# An antibody Fv against the LytTR domain of Vibrio vulnificus VV1_0503

The surface this antibody covers is a patchwork of strands, loops and helices, where basic and polar side chains lie beside exposed hydrophobic ones. It belongs to the HTH LytTR-type domain of VV1_0503, an uncharacterized response regulatory protein from Vibrio vulnificus. All structures here are computer models, and every effect on binding is predicted from them rather than measured.

Target sequence: IPCIGHNRIVIMATESVECAYSDISGVHVRSASQTASTQLTLKVLEEKTSLVRCHRQYLISIKAISEIKLLENGLAEIITKTGFEVPVSRRYLKLLKEMLGL

Starting Fv: VH: EVQLVQSGAEVKKPGSSVKVSCKASGYTSDYDVYSWVRQAPGQGLEWMGEIALDIDQAYYAQKFQGRVTITADESTSTAYMELSSLRSEDTAVYYCARGTIADHAFDYWGQGTLVTVSS VL: NFMLTQPHSVSESPGKTVTISCTRSSGSISSSYLQWYQQRPGSAPTTVIYRGSSRPSGVPDRFSGSIDSSSNSASLTISGLKTEDEADYYCQSYDLYEEIYVFGGGTKLTVL

The two are predicted to dock like this:
């Protein structure tokens, strides 16, 4: 995954990525050691990697999930192995549970 | 510095469809969202749905699921909202609005399009 | 999903201060997803507060926003009221998990 770092382009290995997300500053990819920006869209990342969509703004690596925190009204939040919090929207919750055998 | 110009008012019969356009001009930021919000006469604002351009995906309020289709043509900087199976209670001013996917806010609004549904 | 409840109307004299409340029915209210819009008759809404307390360029500093976690509510405060402030005011939030936007019912501000 090509990413933009300080005065350079950084290539981040897709297997090292825990999650990808979008915010007001763009699309970011997060590994255990760093977070970097990319010009790729979440749609392209979803198509080209093993990352799974869990929210309109978030993709998650199944391997990076440490726990799923149950919230009110049957909603959920992912906690990654490095402690990063990732929301799961209702639209994707059922599919995510099925992928995890829940 | 962003302007949203919507198509003109429409009068429709019950059971028909309407398609409202919203053309953006001026400086636009990356990761645009086009949302549609309506306001019936004397009533409040009601969110209908939006399209997130960065992921090319539309999201709809449950009330409108199955009746509304939101699309965008990035080559013309134009978003569209089509509402089908019109009823008299769909009479409203329809606004397009712009923001970014992460702001969850409506930074710029179009002038509104009055759609009147009458027999 | 949740509702945002606003008073139907408020009124106050020029030069005075008014506060408009916006109470979220379920789940915690968040400044990250809380906006206020002003709508004058016949016009589209415009933003007066975003992210709970920030003002867009061109909005006077007599407009302020705040969040009260204990009452699960947001407030829009307008000091030094002017007749031009007479409008409808809407709070708006976003349900992160349902991926939907929610508007409050609106508050009609009358400046007497």
């Amino acid at each position: 995954i090509p990413c933009i770092g300080h005065n350079r382009i950084v290539i981040m290995a897709t297997e090292s990525v825990e999650c990808a997300y979008s915010d007001i500053s763009g699309v970011h990819v997060r590994s255990a050691s760093q977070t970097a920006s990319t010009q790729l869209t979440l749609k392209v990342l979803e198509e080209k990697t093993s990352l799974v969509r869990c929210h309109r703004q978030y993709l998650i690596s199944i391997k990076a999930i440490s726990e799923i925190k149950l919230l009110e009204n049957g909603l959920a939040e992912i906690i990654t192995k490095t402690g990063f919090e990732v929301p799961v929207s209702r639209r994707y919750l059922k599919l995510l549970k099925e992928m995890l055998g829940l | 510095e962003v302007q949203l110009v919507q198509s003109g008012a429409e009068v429709k019969k019950p059971g028909s469809s309407v398609k409202v356009s919203c053309k953006a001009s001026g400086y636009t930021s990356d990761y645009d969202v086009y949302s549609w919000v309506r306001q019936a006469p004397g009533q409040g604002l009601e969110w209908m749905g939006e399209i997130a351009l960065d992921i090319d995906q539309a999201y709809y309020a449950q009330k409108f699921q199955g009746r509304v289709t939101i699309t965008a043509d990035e080559s013309t900087s134009t978003a569209y909202m089509e509402l089908s199976s019109l009823r008299s209670e769909d009479t409203a001013v329809y606004y397009c609005a712009r923001g970014t996917i992460a702001d969850h806010a409506f930074d710029y609004w179009g002038q509104g399009t009055l759609v009147t549904v009458s027999s | 999903n949740f509702m945002l409840t606003q008073p139907h109307s408020v009124s106050e004299s020029p030069g005075k201060t008014v506060t408009i409340s916006c109470t979220r029915s379920s789940g915690s209210i968040s400044s990250s997803y809380l906006q206020w819009y002003q709508q004058r008759p016949g016009s589209a809404p415009t933003t007066v507060i975003y992210r709970g307390s920030s003002r867009p360029s061109g909005v006077p500093d007599r407009f302020s926003g705040s969040i009260d976690s204990s009452s699960n509510s947001a407030s829009l405060t307008i000091s030094g009221l002017k007749t031009e402030d007479e409008a409808d005011y809407y709070c708006q939030s976003y349900d992160l998990y349902e991926e939907i936007y929610v508007f409050g019912g609106g508050t009609k501000l009358t400046v007497l």

Numbering runs sequentially along each chain and follows no antibody scheme. Binder residues carry the prefix VH or VL, and all others belong to the target. Each mutant is made from the current lead and compared with it, beginning with the starting Fv.

## CDR-H1, CDR-H2 and their neighbors

Mutant 1, VH Y31→S + VH Q57→R + VH D103→T + VL Y94→F, is about as good a predicted binder as the starting Fv. In CDR-H2, VH R57 keeps the glutamine's hydrogen bond to target Y92 and adds a salt bridge to E46. It also brings a positive charge close to R53, which may cancel the benefit.

VH T103 and VL F94 settle against I24 and R56 respectively, where their predecessors made only glancing contact. Meanwhile VH I101 loses its packing on target R56 and Q57. Neither side chain at VH 31 holds a contact. The starting Fv remains the lead.

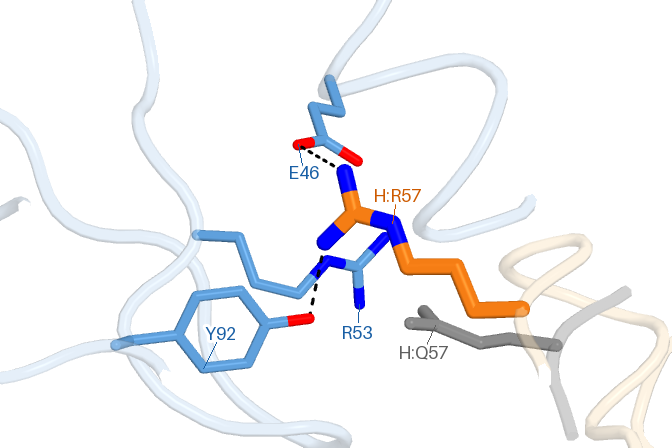
VH Q57→R beside target E46, R53 and Y92, with the old side chain in gray, the new one in orange and target residues in blue. The close-ups each come from a single predicted structure, whose polar contacts are dashed; the text goes by what most predictions agree on, which may be fewer bonds.

Mutant 2 combines VH Y31→E + VH A52→I + VH Q57→E + VL Y97→F, and predicted binding is essentially unchanged. VH E31 reaches T41, the larger VH I52 rests against R56, and VH E57 pairs with the positive charge of R91 while still bonding to Y92.

In CDR-L3, VL F97 covers L71, L75 and P87 as the tyrosine does, although the backbone hydrogen bond to R90 disappears. VH Y59 and VH I101 also come away from R56, so gains and losses may balance. These substitutions are not kept.

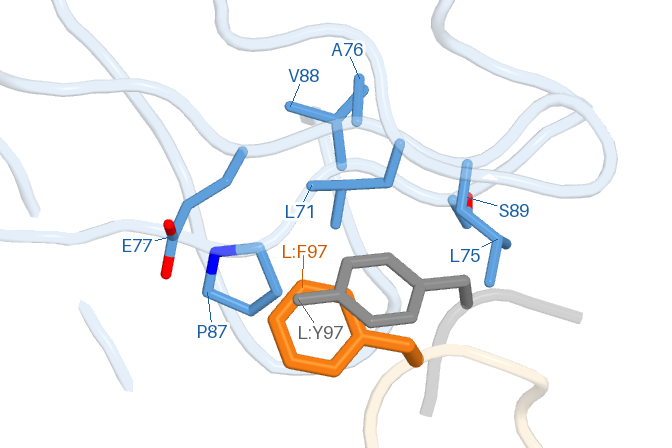
VL Y97→F among target L71, L75, E77 and P87.

With VH Y31→D + VH D103→S, mutant 3 is a slightly better predicted binder and becomes the current lead. Direct contacts do not explain why: VH 31 has no lasting partner before or after, and VH 103 only grazes I24 in either form. Elsewhere, VH Q57 gains a hydrogen bond to R91. VL Y97 gains one to E77 while giving up L75 and its backbone bond to R90.

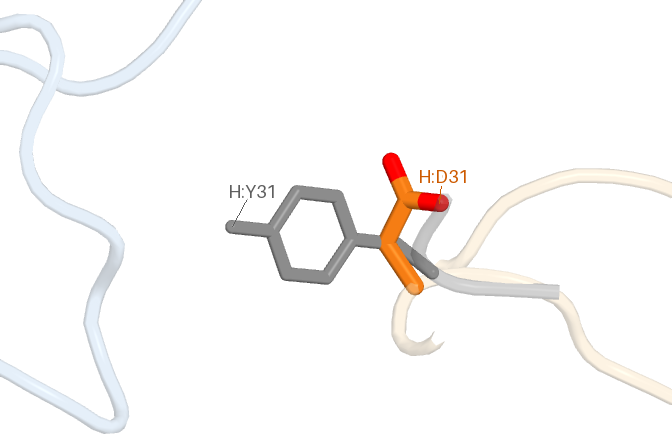
VH Y31→D, with the old binder overlaid on the new pose and no target residue near enough to draw.

Mutant 4 applies VH A52→I + VH Q57→E to this lead and is an equivalent predicted binder. The isoleucine again reaches R56, which alanine hardly meets, and the glutamate turns a hydrogen bond with R91 into a salt bridge while also bonding to Y92. However, VH I55 and VL E99 stop packing against R56. The contacts around that arginine seem to be redistributed with little net benefit, and the lead stands.

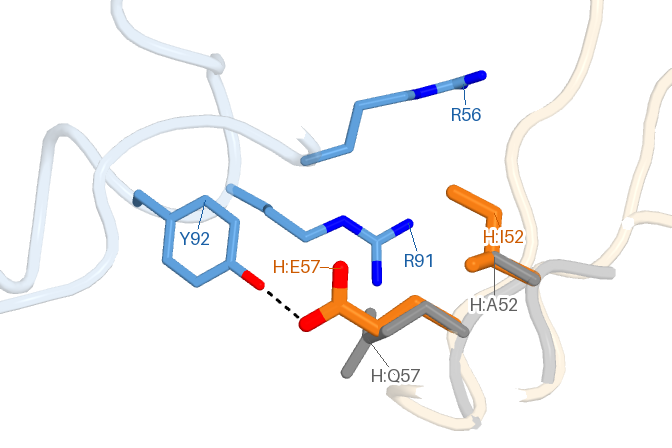
VH Q57→E + VH A52→I next to target R56, R91 and Y92.

## CDR-H3 and the target loops

Mutant 5, VH Q57→A + VH A102→R, is a better predicted binder, and both substitutions are carried forward. VH A57 still lies against R91 but cannot make the side-chain hydrogen bond. VH R102 packs against D23, where alanine touched both S22 and D23, and nearby VH H104 gains packing on target Q57.

A positive side chain near the acidic D23 is a plausible advantage, though no salt bridge appears in the model. This mutant alone cannot show which substitution matters.

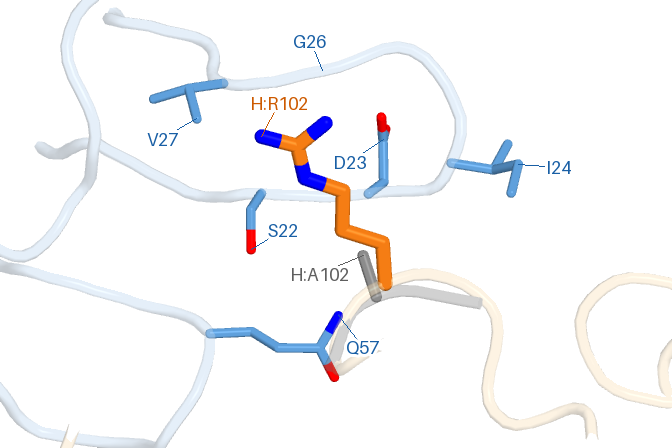
VH A102→R facing target S22, D23, I24 and Q57.

VH H104→N + VL Y94→F makes mutant 6 neither a better nor a poorer predicted binder. The histidine packs against target Q57 and hydrogen-bonds to it, whereas the smaller asparagine only brushes it. VL F94, lacking the tyrosine hydroxyl, lies closer against R56, while VH Y59 loses that contact. VL Y97 trades E77 for L75 and the backbone of R90. The exchanges appear to even out, and the lead is unchanged.

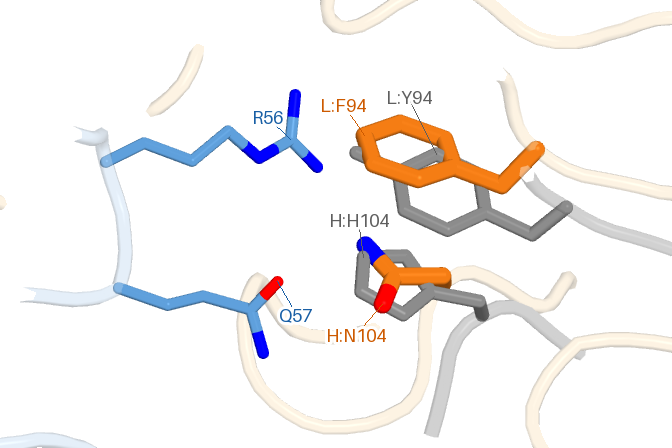
VH H104→N + VL Y94→F around target R56 and Q57.

## CDR-L3 and the strand surface

Mutant 7 carries VH I101→H + VL Y97→T and is a much poorer predicted binder. In the lead, the VL Y97 ring lies across L71 and P87, and the residue hydrogen-bonds to E77. VH I101 only skims target R56 and Q57. The mutant cannot be placed reliably on the target, so its contacts are unknown. Threonine is probably too short to cover the same surface, but the more polar histidine in CDR-H3 may share the blame.

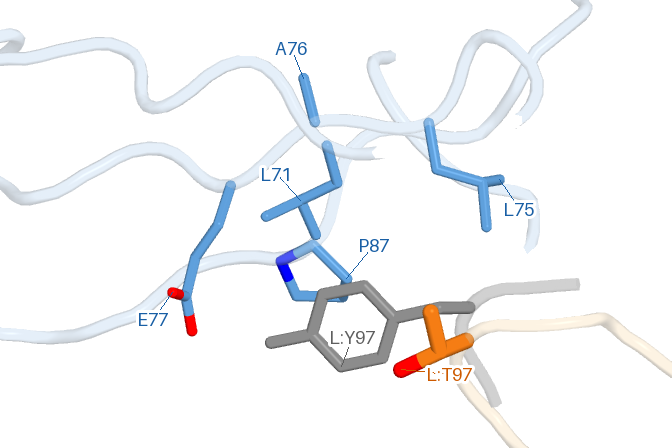
VL Y97→T with target L71, L75, E77 and P87.

Mutant 8, VL Y97→S + VL E98→Y, is a far poorer predicted binder than the lead. Serine removes the ring that covers L71 and P87, and tyrosine removes the negative charge that pairs with R90. No dependable bound arrangement emerges. Mutants 7 and 8 both put a small polar residue at VL 97, while phenylalanine is tolerated in mutant 2. This suggests that the ring matters, although it is never changed alone.

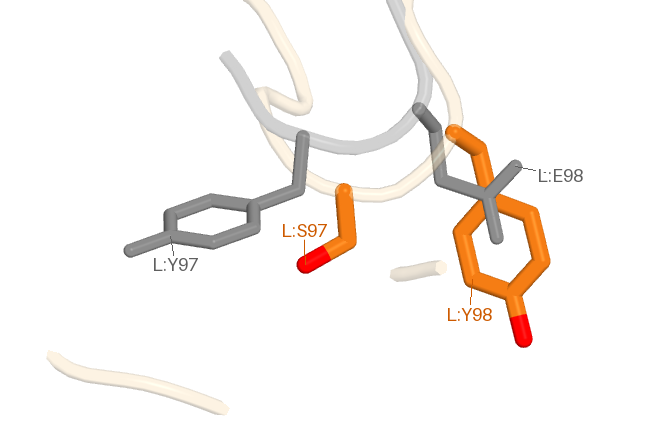
VL Y97→S + VL E98→Y, with the old binder superimposed on the new pose and no target residue within drawing range.

In mutant 9, VH D54→S + VH I101→K + VL Y94→E + VL L96→Q gives a much poorer predicted binder. Its position on the target is too uncertain to read contacts from. Of the replaced residues, VL L96 is the most engaged, packing against H55 and P87 and bonding to H55 through its backbone. The others touch the target only lightly.

Glutamine may be too polar for the leucine's place, and a lysine near R56 could be repelled, but the effects cannot be separated. Mutant 5 remains the lead.

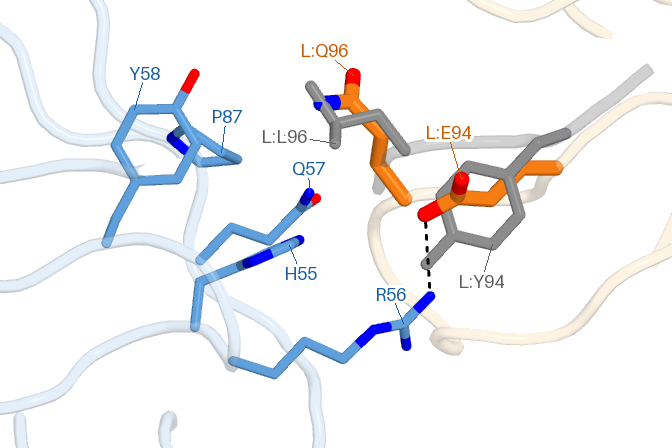
VL L96→Q + VL Y94→E near target H55, R56, Q57 and P87.

## Where CDR-H3 meets VL

Mutant 10, VH R102→A + VL Y94→F, is a poorer predicted binder and is dropped. Alanine still touches D23 and the phenylalanine again meets R56, but VH H104 loses its packing on target Q57. Because VL F94 appears in mutants 1 and 6 without a net cost, losing the arginine is the likelier cause, perhaps through its charge or its influence on the loop's shape.

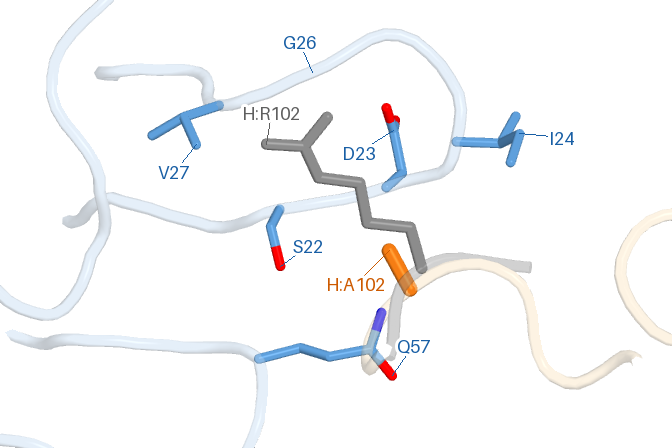
VH R102→A opposite target S22, D23, I24 and Q57.

Mutant 11 introduces VL R51→M + VL Y94→D and comes out level with the lead as a predicted binder. In CDR-L2, methionine rests on I24 just as arginine does, suggesting that this hydrophobic contact needs no charge. VL D94 has no persistent partner, but the tyrosine it replaces had little contact to lose. Neither substitution is kept.

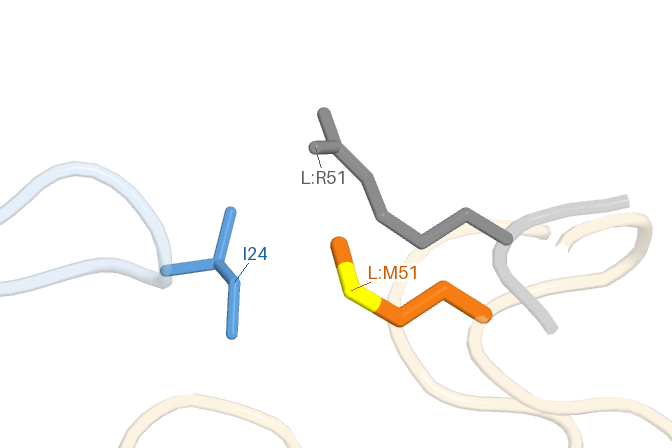
VL R51→M beside target I24.

Mutant 12, VH A58→T + VH H104→N + VL S54→N + VL Y94→F, is a better predicted binder and takes over as the lead. VH T58 keeps the alanine's backbone hydrogen bond to R91, and VL 54 has no stable contact as serine or asparagine. VL F94 lies against R56, and this time VH N104 preserves the hydrogen bond to target Q57. VL Y97 recovers L75 and its backbone bond to R90 while still bonding to E77.

Mutant 6 differs only in lacking VH T58 and VL N54, so one or both appear to help in this combination. Neither adds a contact, which points to an indirect effect, perhaps on how the loops sit.

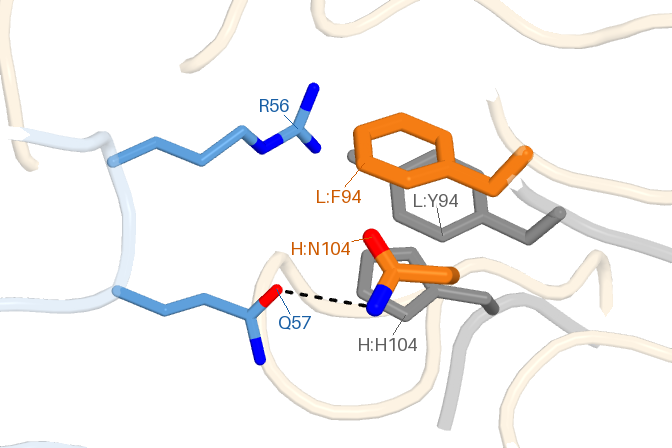
VH H104→N + VL Y94→F alongside target R56 and Q57.

## The tips of CDR-H2 and CDR-H3

VH D54→W + VH I101→L makes mutant 13 a much poorer predicted binder. Where aspartate scarcely reaches K43, tryptophan spreads over L42, K43 and R53. VH L101 reproduces the isoleucine's packing on R56 and its backbone bond to target Q57. Across the interface, VL L96 loses P87 and VL E99 loses H55.

The contacts do not readily explain so large a drop. Replacing an acid near basic residues with a bulky ring may cost electrostatic attraction and shift CDR-L3, though the leucine cannot be cleared.

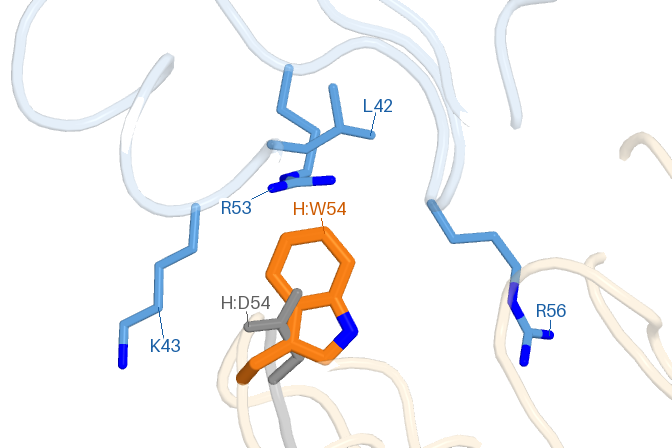
VH D54→W with target L42, K43, R53 and R56.

Mutant 14, VH I55→W + VH R102→N, is a far poorer predicted binder than the lead. VH W55 keeps the isoleucine's contact with R56, adds R53 and hydrogen-bonds to Y92. VH N102 retains packing on S22 and D23 and adds hydrogen bonds to S22 and the D23 backbone. The backbone bond from VH I101 moves from target Q57 to R56. These richer contacts leave the result unexplained, with crowding by tryptophan and loss of the arginine both possible causes.

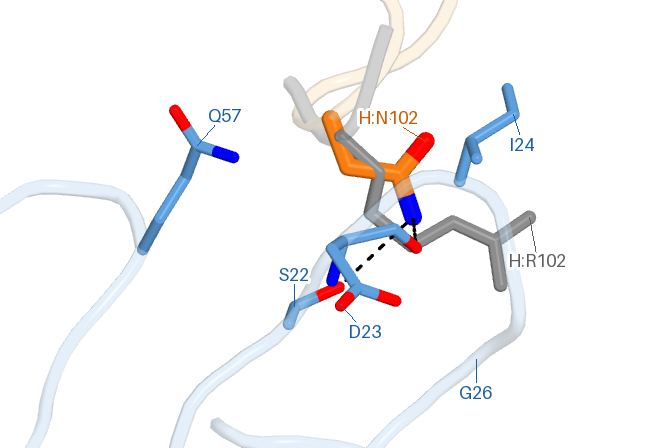
VH R102→N near target S22, D23, I24 and G26.

Mutant 15 pairs VH I55→E + VH R102→H and is a comparable predicted binder to the lead. Glutamate adds a salt bridge to the existing R56 contact, lies against R53 and bonds to Y92. Histidine replaces the arginine's packing on S22 and D23 with a hydrogen bond to S22, a backbone bond to I24 and contact with G26. VH D54 and VH D56 also form salt bridges with R53 and K43 respectively.

An acidic CDR-H2 may offset the loss of the arginine, or histidine may simply be an adequate replacement. The lead does not change.

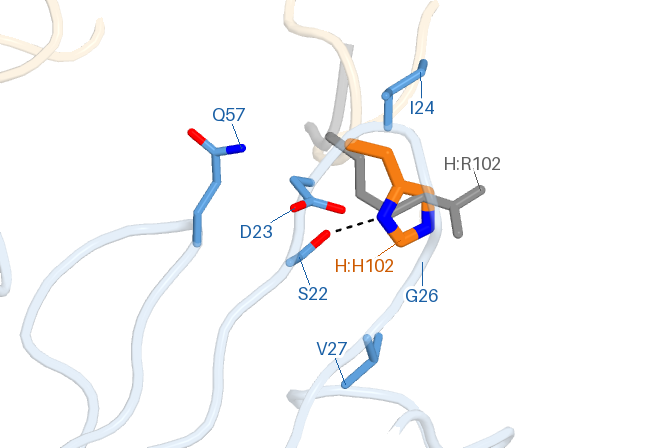
VH R102→H among target S22, D23, I24 and G26.

## The whole interface

The best design is mutant 12, a far better predicted binder than the starting Fv, although confidence in its modeled interface is only moderate. It carries VH Y31→D + VH Q57→A + VH A58→T + VH A102→R + VH D103→S + VH H104→N + VL S54→N + VL Y94→F.

Final Fv: VH: EVQLVQSGAEVKKPGSSVKVSCKASGYTSDDDVYSWVRQAPGQGLEWMGEIALDIDATYYAQKFQGRVTITADESTSTAYMELSSLRSEDTAVYYCARGTIRSNAFDYWGQGTLVTVSS VL: NFMLTQPHSVSESPGKTVTISCTRSSGSISSSYLQWYQQRPGSAPTTVIYRGSNRPSGVPDRFSGSIDSSSNSASLTISGLKTEDEADYYCQSFDLYEEIYVFGGGTKLTVL

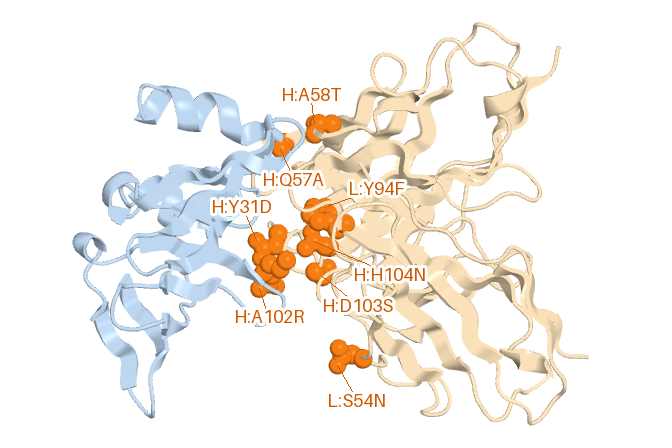
The final complex, with the target in pale blue, the binder in pale orange and side chains that differ from the start as orange spheres.

The predictions favor a binder that surrounds target R56. VH E50 supplies the opposite charge, VL Y101 and VL E99 supply hydrogen bonds, and VH I55, VH Y59, VH I101 and VL F94 provide aliphatic and aromatic packing. Next to it, target Q57 accepts a polar partner at VH 104, either histidine or asparagine.

In CDR-L3, the favored pattern is a hydrophobic VL 96 against H55 and P87, an aromatic VL 97 across L71, L75 and P87, and an acid at VL 98 for R90. In CDR-H3, arginine appears preferable to alanine at VH 102 beside D23, and histidine is tolerated alongside VH E55. VH 31, VH 57, VL 51 and VL 94 accept varied chemistry.

The predictions disfavor combinations that put a small polar residue at VL 97, histidine or lysine at VH 101, or tryptophan at VH 54 or VH 55, though none of these is tested alone. They favor preserving the CDR-L3 packing and the shell around R56 over adding bulk to reach more of the target.